Researcher: What surface does this nanobody cover on its target, a bacterial deaminase?

Modeller: A patch of loops that mixes hydrophobic and charged side chains. The structures and binding changes here are all computational predictions, not measurements.

Researcher: The target sequence is: MTLTQILTDRAPRPMGPYSQAVRLGDMIFVSGQLPLDERGNLIGSGDIRIQTKAVLENLGTILKEAGSSLEKVAKTTVFLANLDDFVAMNEVYAHMFSSPYPARSTVEVSRFPGHILIEIDCIALA

The starting nanobody, numbered sequentially rather than by an antibody scheme, is: DVQLVESGGGLVQPGGSLRLSCAASESISSLDWLAWYRQGPGEQRELVAVIGSRGNANYADSVKGRFTISRDNAKNMVYLLMSNLRPEDTAVYYCNRFGYDPWGQGTQVTVSS

Predicted complex (target, then binder):
Amino acid sequence: MTLTQILTDRAPRPMGPYSQAVRLGDMIFVSGQLPLDERGNLIGSGDIRIQTKAVLENLGTILKEAGSSLEKVAKTTVFLANLDDFVAMNEVYAHMFSSPYPARSTVEVSRFPGHILIEIDCIALA
Amino acid sequence: DVQLVESGGGLVQPGGSLRLSCAASESISSLDWLAWYRQGPGEQRELVAVIGSRGNANYADSVKGRFTISRDNAKNMVYLLMSNLRPEDTAVYYCNRFGYDPWGQGTQVTVSS
């Protein structure tokens, strides 16, 4: 089994030594998404609800390039700048997934650049 | 309320070099990510380089190996050293705090043969 790179211009391009996503067998591993548009401009500065939506849309766009979708996500990891944003993040998150929901970890990180409040990565079925 | 003012643009021949400067109105030592963006004629603004508070830098593929971003916290300055310039690098270049909205007027870089 070998890793296959997944890359789409419809989501933020990698700005470093990593892939947007990789496929290994029946699984797709998607790098942590920030609330950026495909040109690197921040969406929803300082607004956790707008940023959560933007991040999940980026994940969905990358998964679509791989022939998958948010409905096939098995696991997410949610990184928050501040756990006080958990309820607001969760409200948006709940609208983007349906039962059975992905397994999830949610943690607070020491900091993100600027007014970025959230990052989410995922593992999905191909 | 940090204001960032870009300068150093100009007309340059292909293969030439320029150093852009970004002067901050207040201390940048506590700011994490600082960035250069550019907007070519008829194009949307795009991210070209970022630098963190510890000096770690990342670049868009189109400029990697040719551009160098740096910061001087003592002088409240961010720089973009552009080498081996190409006509497609022609754009208005903007310095911005990564994730903030008000943009300066930018500085024009024109690379013409």
């Amino acid at each position: 089994m070998t890793l296959t790179q997944i890359l789409t211009d419809r989501a933020p391009r990698p700005m470093g030594p990593y892939s947007q996503a990789v496929r290994l067998g029946d699984m797709i591993f998607v790098s942590g998404q920030l609330p950026l548009d495909e040109r690197g401009n921040l969406i929803g500065s300082g607004d956790i609800r707008i940023q959560t939506k933007a991040v999940l849309e980026n994940l969905g766009t990358i998964l679509k390039e791989a022939g998958s979708s948010l409905e096939k996500v098995a696991k997410t990891t949610v990184f928050l700048a501040n756990l006080d944003d958990f309820v607001a993040m969760n409200e948006v998150y709940a609208h983007m997934f349906s039962s059975p929901y992905p397994a999830r970890s949610t943690v607070e990180v020491s900091r993100f650049p600027g007014h970025i409040l959230i990052e989410i990565d995922c593992i999905a079925l191909a | 309320d940090v204001q960032l003012v870009e300068s150093g643009g100009g007309l340059v021949q292909p293969g030439g070099s320029l150093r852009l400067s970004c002067a901050a109105s207040e201390s940048i030592s506590s700011l994490d990510w600082l960035a250069w963006y550019r907007q070519g004629p008829g194009e949307q603004r795009e991210l070209v380089a970022v630098i963190g508070s510890r000096g770690n830098a990342n670049y868009a593929d189109s400029v990697k190996g040719r551009f160098t971003i740096s910061r001087d916290n003592a002088k409240n300055m961010v720089y973009l050293l552009m080498s081996n310039l190409r006509p497609e690098d022609t754009a208005v270049y903007y310095c911005n705090r990564f994730g903030y909205d008000p943009w300066g007027q930018g500085t024009q870089v024109t690379v013409s043969s």

The first round puts tyrosine in place of the binder's Asn58, which rests on the target's Met15 from CDR2. Is this variant worse at binding?

Modeller: No, it's predicted to be better, and becomes the incumbent. Tyr58 covers the target's Met15, Gly16 and Pro17, probably because a broad ring can lie along more of that loop.

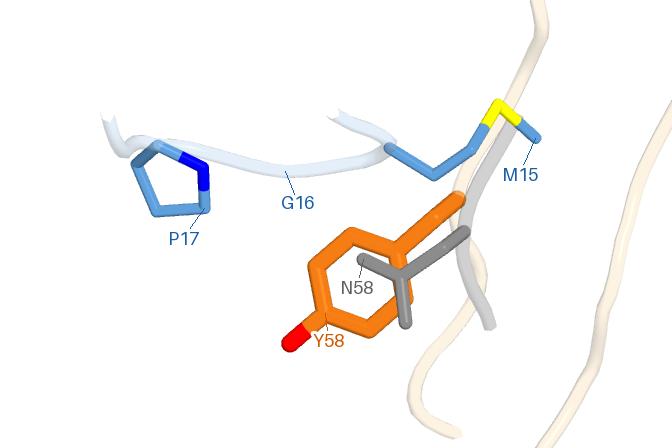
Tyrosine (orange) in place of Asn58 (gray), with the target's Met15, Gly16 and Pro17 (blue). Here and below, any dashes link polar atoms that lie close in one sampled model; the text follows the consensus of the predictions, so the two can differ.

Researcher: In CDR3, Gly99 makes a backbone hydrogen bond with the target's His115. Does aspartate in its place give a poorer binder?

Modeller: Yes, a poorer one in the predictions, so glycine stays. No reliable binding arrangement emerges. The charge may sit badly near the target's hydrophobic Leu42 and Ile116.

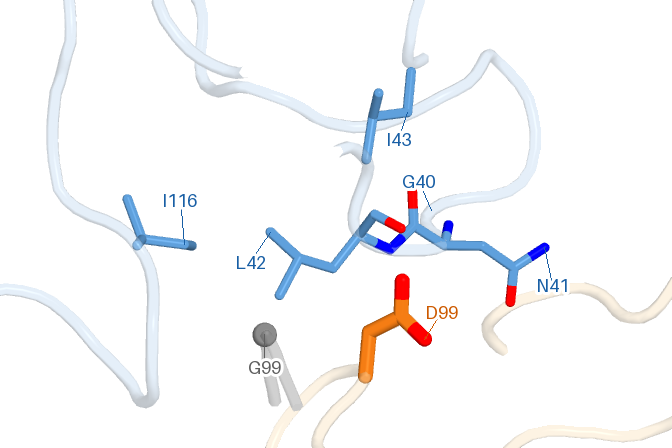
Aspartate in place of Gly99, laid onto the earlier pose, with target residues including Leu42 and Ile116.

Researcher: Could alanine in place of Tyr100, which lies against the target's Gly114 and His115, weaken the interaction?

Modeller: Unlikely; it should stay similar, and the incumbent stands. Alanine only grazes His115, and the binder's Glu46 loses a salt bridge with the target's Arg39. The ring apparently adds little.

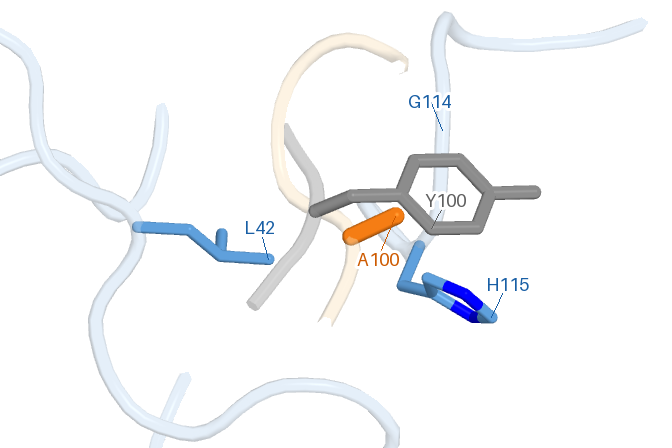
Alanine in place of Tyr100, with the target's Leu42, Gly114 and His115.

Researcher: Next come leucine in place of Trp33, which touches the target's Pro113 from CDR1, and asparagine in place of Tyr58, which covers Met15 through Pro17. Tell me whether they leave binding better or worse.

Modeller: Far worse, as modelled, with no trustworthy placement, so both are dropped. Giving up tyrosine's earlier gain plausibly contributes, but this round can't separate the mutations.

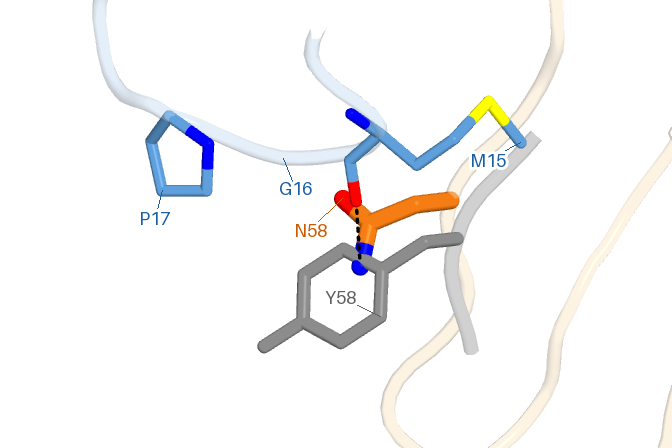
Asparagine in place of Tyr58, with the target's Met15, Gly16 and Pro17.

Researcher: Take aspartate in place of Trp33, the residue on the target's Pro113. Is that variant worse at binding than the incumbent?

Modeller: Yes, it's predicted to be worse, and tryptophan stays. Aspartate scarcely reaches Pro113. The binder's Asp101 gains hydrogen bonds to the target's Ser45 and His115, but contacts with Arg39 are lost. A short, charged group is probably a poor partner for proline's hydrocarbon ring.

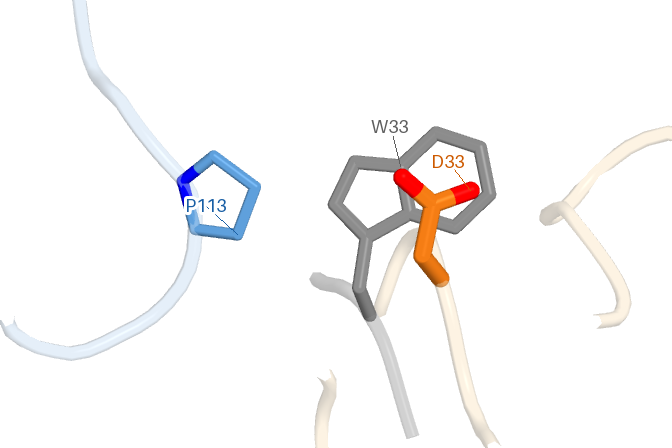
Aspartate in place of Trp33, with the target's Pro113.

Researcher: Asp32 forms a salt bridge with the target's Arg111, and Asp101 brushes its Ser45. Do isoleucine in place of Asp32 and histidine in place of Asp101 make a poorer binder?

Modeller: Yes, a far poorer one by prediction, and neither is kept. The model can't place it with confidence. Losing the salt bridge might matter, but either mutation could be responsible.

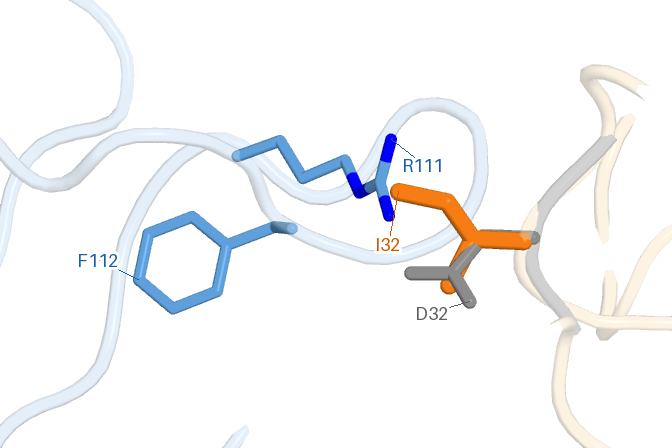
Isoleucine in place of Asp32, laid onto the earlier pose, with the target's Arg111 and Phe112.

Researcher: Could threonine in place of Tyr100, against the target's Gly114 and His115, weaken the interaction?

Modeller: Unlikely; it should strengthen it, and this becomes the incumbent. Thr100 rests on His115 alone. Perhaps it fits more easily than tyrosine while keeping more contact than alanine, though the contacts don't settle that.

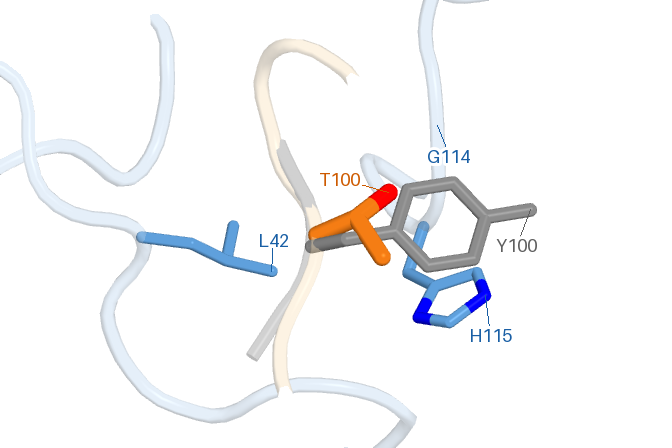
Threonine in place of Tyr100, with the target's Leu42, Gly114 and His115.

Researcher: Phe98 sits against the target's Leu34, Leu36 and Pro113, while Asp101 skims Ser45 and His115. Tell me how binding fares with methionine in place of Phe98 and asparagine in place of Asp101.

Modeller: It's computed to be worse, so both are discarded. Met98 keeps only Pro113, and Asn101 makes no lasting contact. The lost ring, the lost charge or both could explain it.

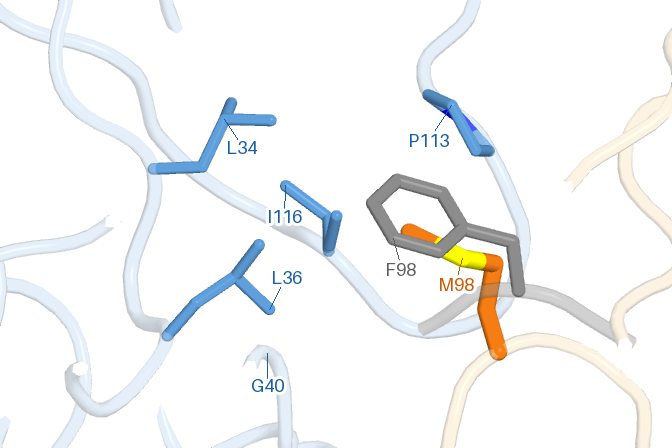
Methionine in place of Phe98, with target residues including Leu34, Leu36 and Pro113.

Researcher: Now alanine in place of Gly99 and serine in place of Thr100, both in contact with the target's His115. Is this variant worse at binding?

Modeller: No, it's predicted to be better, and both carry forward. Ala99 keeps the backbone hydrogen bond and nestles against the target's Leu42 and Ile116. Ser100 lightly touches Gly114 and His115, and the binder's Asp101 gains hydrogen bonds to Ser45 and His115. The methyl group may fill a small hydrophobic gap, though neither mutation is isolated.

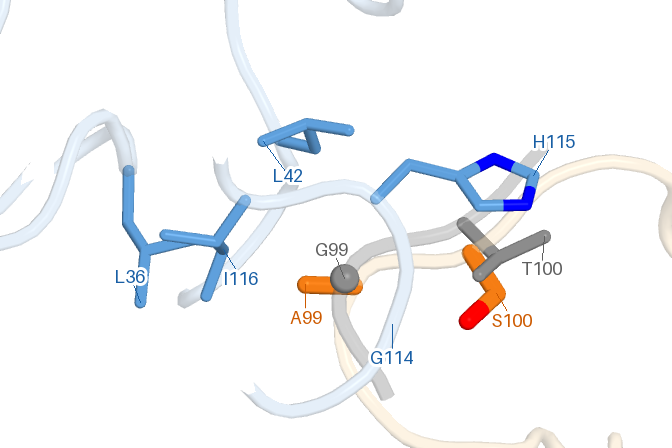
Alanine in place of Gly99 and serine in place of Thr100, with target residues including Leu42, His115 and Ile116.

Researcher: Does glutamate in place of Ala99, which meets the target's Leu42, Ile116 and His115 backbone, give a poorer binder?

Modeller: Yes, predictions make it far poorer, with no dependable binding arrangement. Alanine stays. As with aspartate, the likely trouble is bulk and charge in a tight, hydrophobic spot.

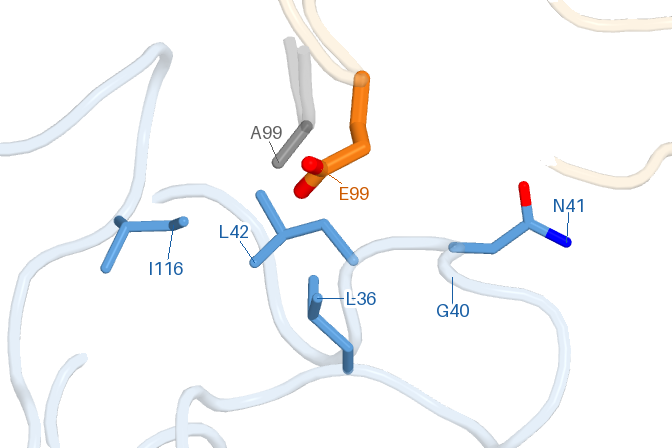
Glutamate in place of Ala99, with target residues including Leu36, Leu42 and Ile116.

Researcher: Could isoleucine in place of Tyr58, which spans the target's Met15 through Pro17, weaken the interaction?

Modeller: Yes, it likely weakens it, so tyrosine stays. Ile58 reaches only Met15, which also trades its contact with the binder's Leu47 for one with Phe98. Hydrophobicity alone seems insufficient without reach along the loop.

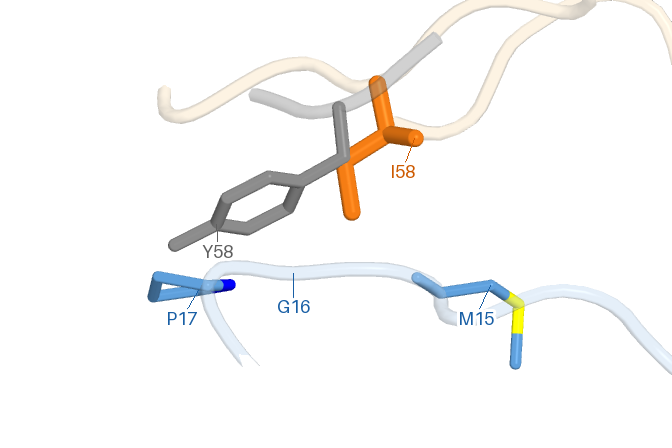
Isoleucine in place of Tyr58, with the target's Met15, Gly16 and Pro17.

Researcher: Tell me whether histidine in place of Tyr59, a CDR2 residue just grazing the target's Met15, leaves binding better or worse.

Modeller: Neither; modelled binding looks about equal, and the incumbent stands. Histidine's contact is just as faint, suggesting a peripheral position.

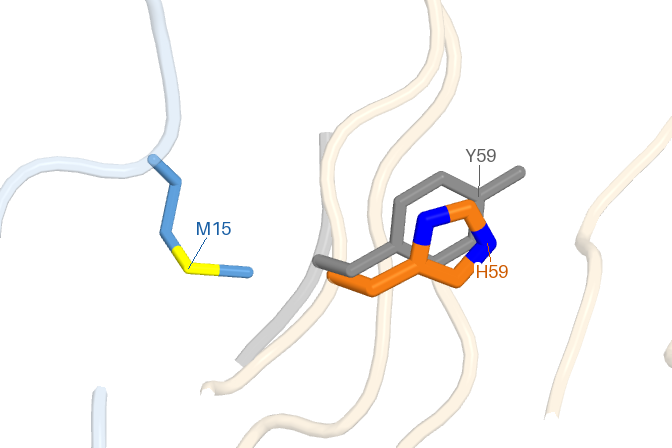
Histidine in place of Tyr59, with the target's Met15.

Researcher: With methionine in place of Tyr58, on the target's Met15 through Pro17, is binding worse than the incumbent's?

Modeller: No, they're predicted to be comparable, and tyrosine remains. Met58 misses Pro17 but covers Met15 and Gly16. A long, flexible chain can apparently stand in for the ring.

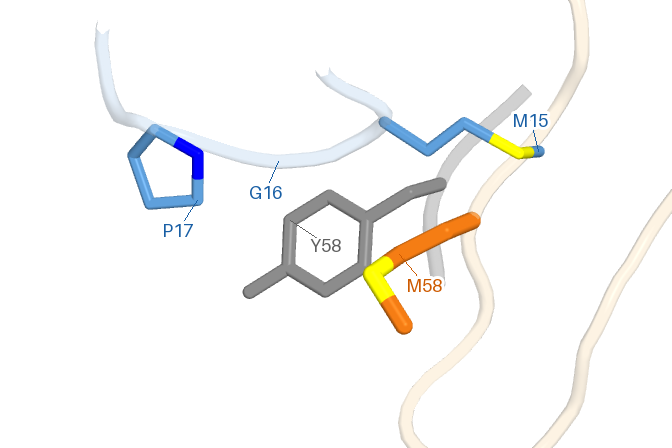
Methionine in place of Tyr58, with the target's Met15, Gly16 and Pro17.

Researcher: Consider histidine in place of Tyr58, on that same loop, with valine in place of Ser100, which brushes the target's Gly114 and His115. Is that a poorer binder?

Modeller: Yes, far poorer as computed, and neither is kept. His58 touches Met15 and Gly16 and hydrogen-bonds to Met15's backbone, while Val100 presses on Gly114 and His115. But the binder's Ala99 loses its His115 hydrogen bond and Ile116 contact, and its Arg45 loses a hydrogen bond to the target's Asn41. Those losses may outweigh the new contacts, and either mutation could cause them.

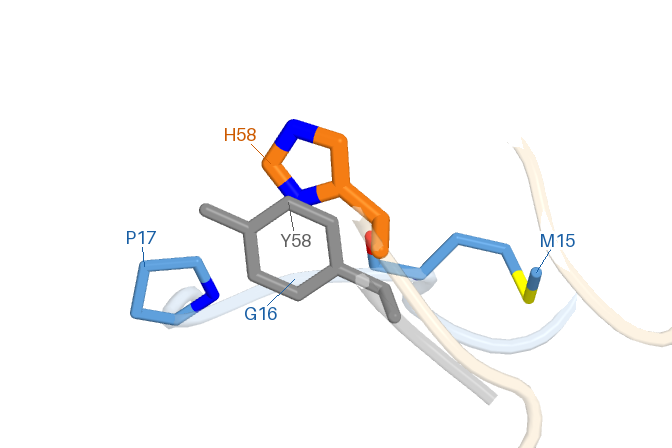
Histidine in place of Tyr58, with the target's Met15, Gly16 and Pro17.

Researcher: Could tyrosine in place of Phe98, now resting on the target's Pro113, weaken the interaction?

Modeller: Unlikely; it should stay similar, so phenylalanine remains. The ring still meets Pro113, and the hydroxyl seems to add nothing.

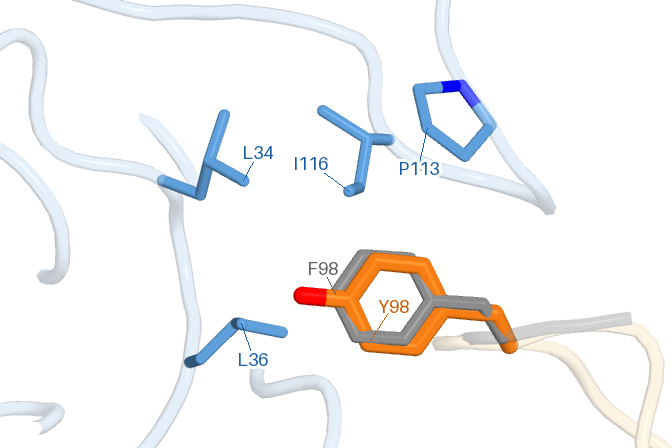
Tyrosine in place of Phe98, with the target's Leu34, Leu36, Pro113 and Ile116.

Researcher: Neither Leu31 in CDR1 nor Ala57 in CDR2 touches the target consistently. Tell me whether glycine in place of each leaves binding better or worse.

Modeller: Better, by prediction, making this the incumbent. Gly31 skims the target's Arg111, Gly57 has no stable contact, and the binder's Tyr37 loses its hydrogen bond to the target's Gly40. The contacts don't explain the gain; either glycine might let its loop settle differently.

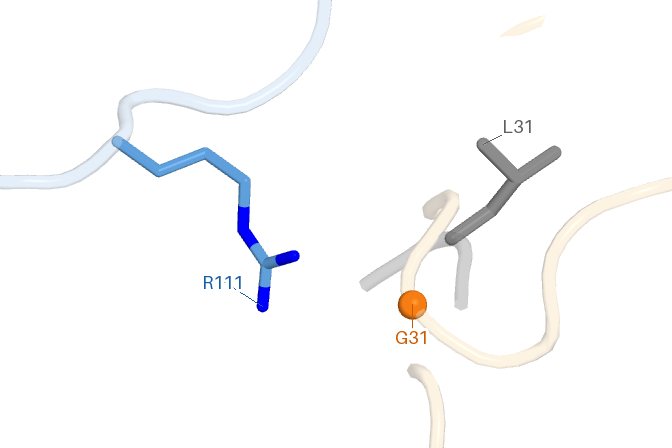
Glycine in place of Leu31, with the target's Arg111.

Researcher: With leucine alone in place of Trp33, against the target's Pro113, is binding worse?

Modeller: No, it's predicted to be comparable, and tryptophan stays. Leucine keeps the Pro113 contact, though the binder's Ser100 slips off His115. Given aspartate's result, hydrophobicity probably matters more here than a ring.

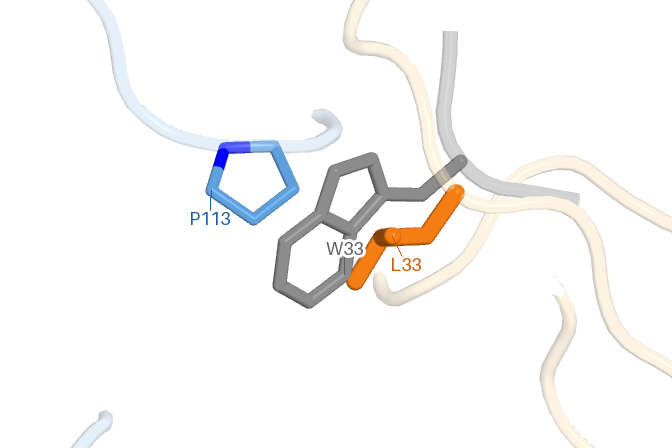
Leucine in place of Trp33, with the target's Pro113.

Researcher: Which design is best overall?

Modeller: The one carrying Gly31, Gly57, Tyr58, Ala99 and Ser100. It's predicted to bind far better than the start, with a confidently modelled interface. Its sequence is: DVQLVESGGGLVQPGGSLRLSCAASESISSGDWLAWYRQGPGEQRELVAVIGSRGNGYYADSVKGRFTISRDNAKNMVYLLMSNLRPEDTAVYYCNRFASDPWGQGTQVTVSS

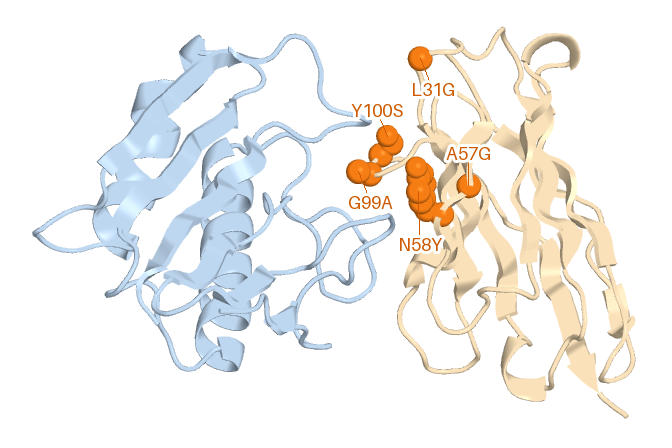
The final complex, with the target pale blue, the binder pale orange and side chains that differ from the start as orange spheres.

Researcher: What does this target want from a binder?

Modeller: The predictions favor a tyrosine or methionine at binder position 58, reaching past the target's Met15. Against Pro113, they favor a hydrophobic residue at 33, with phenylalanine or tyrosine at 98. Position 99 suits something tiny, with alanine meeting Leu42 and Ile116 while its backbone bonds to His115. Small, polar threonine or serine suits 100.

Polar contacts surround these: the binder's Arg97 bonds to the target's His115, and Asp101 to both His115 and Ser45. The framework contributes too, with its Gln44 and Leu47 bonding to the target's Arg39, its Arg45 to Asn41, and its Asp61 forming a salt bridge with Arg13.

The predictions argue against acidic side chains at 33 or 99 and against asparagine or isoleucine at 58. They also suggest caution in replacing Asp101, although it is only ever changed alongside another residue.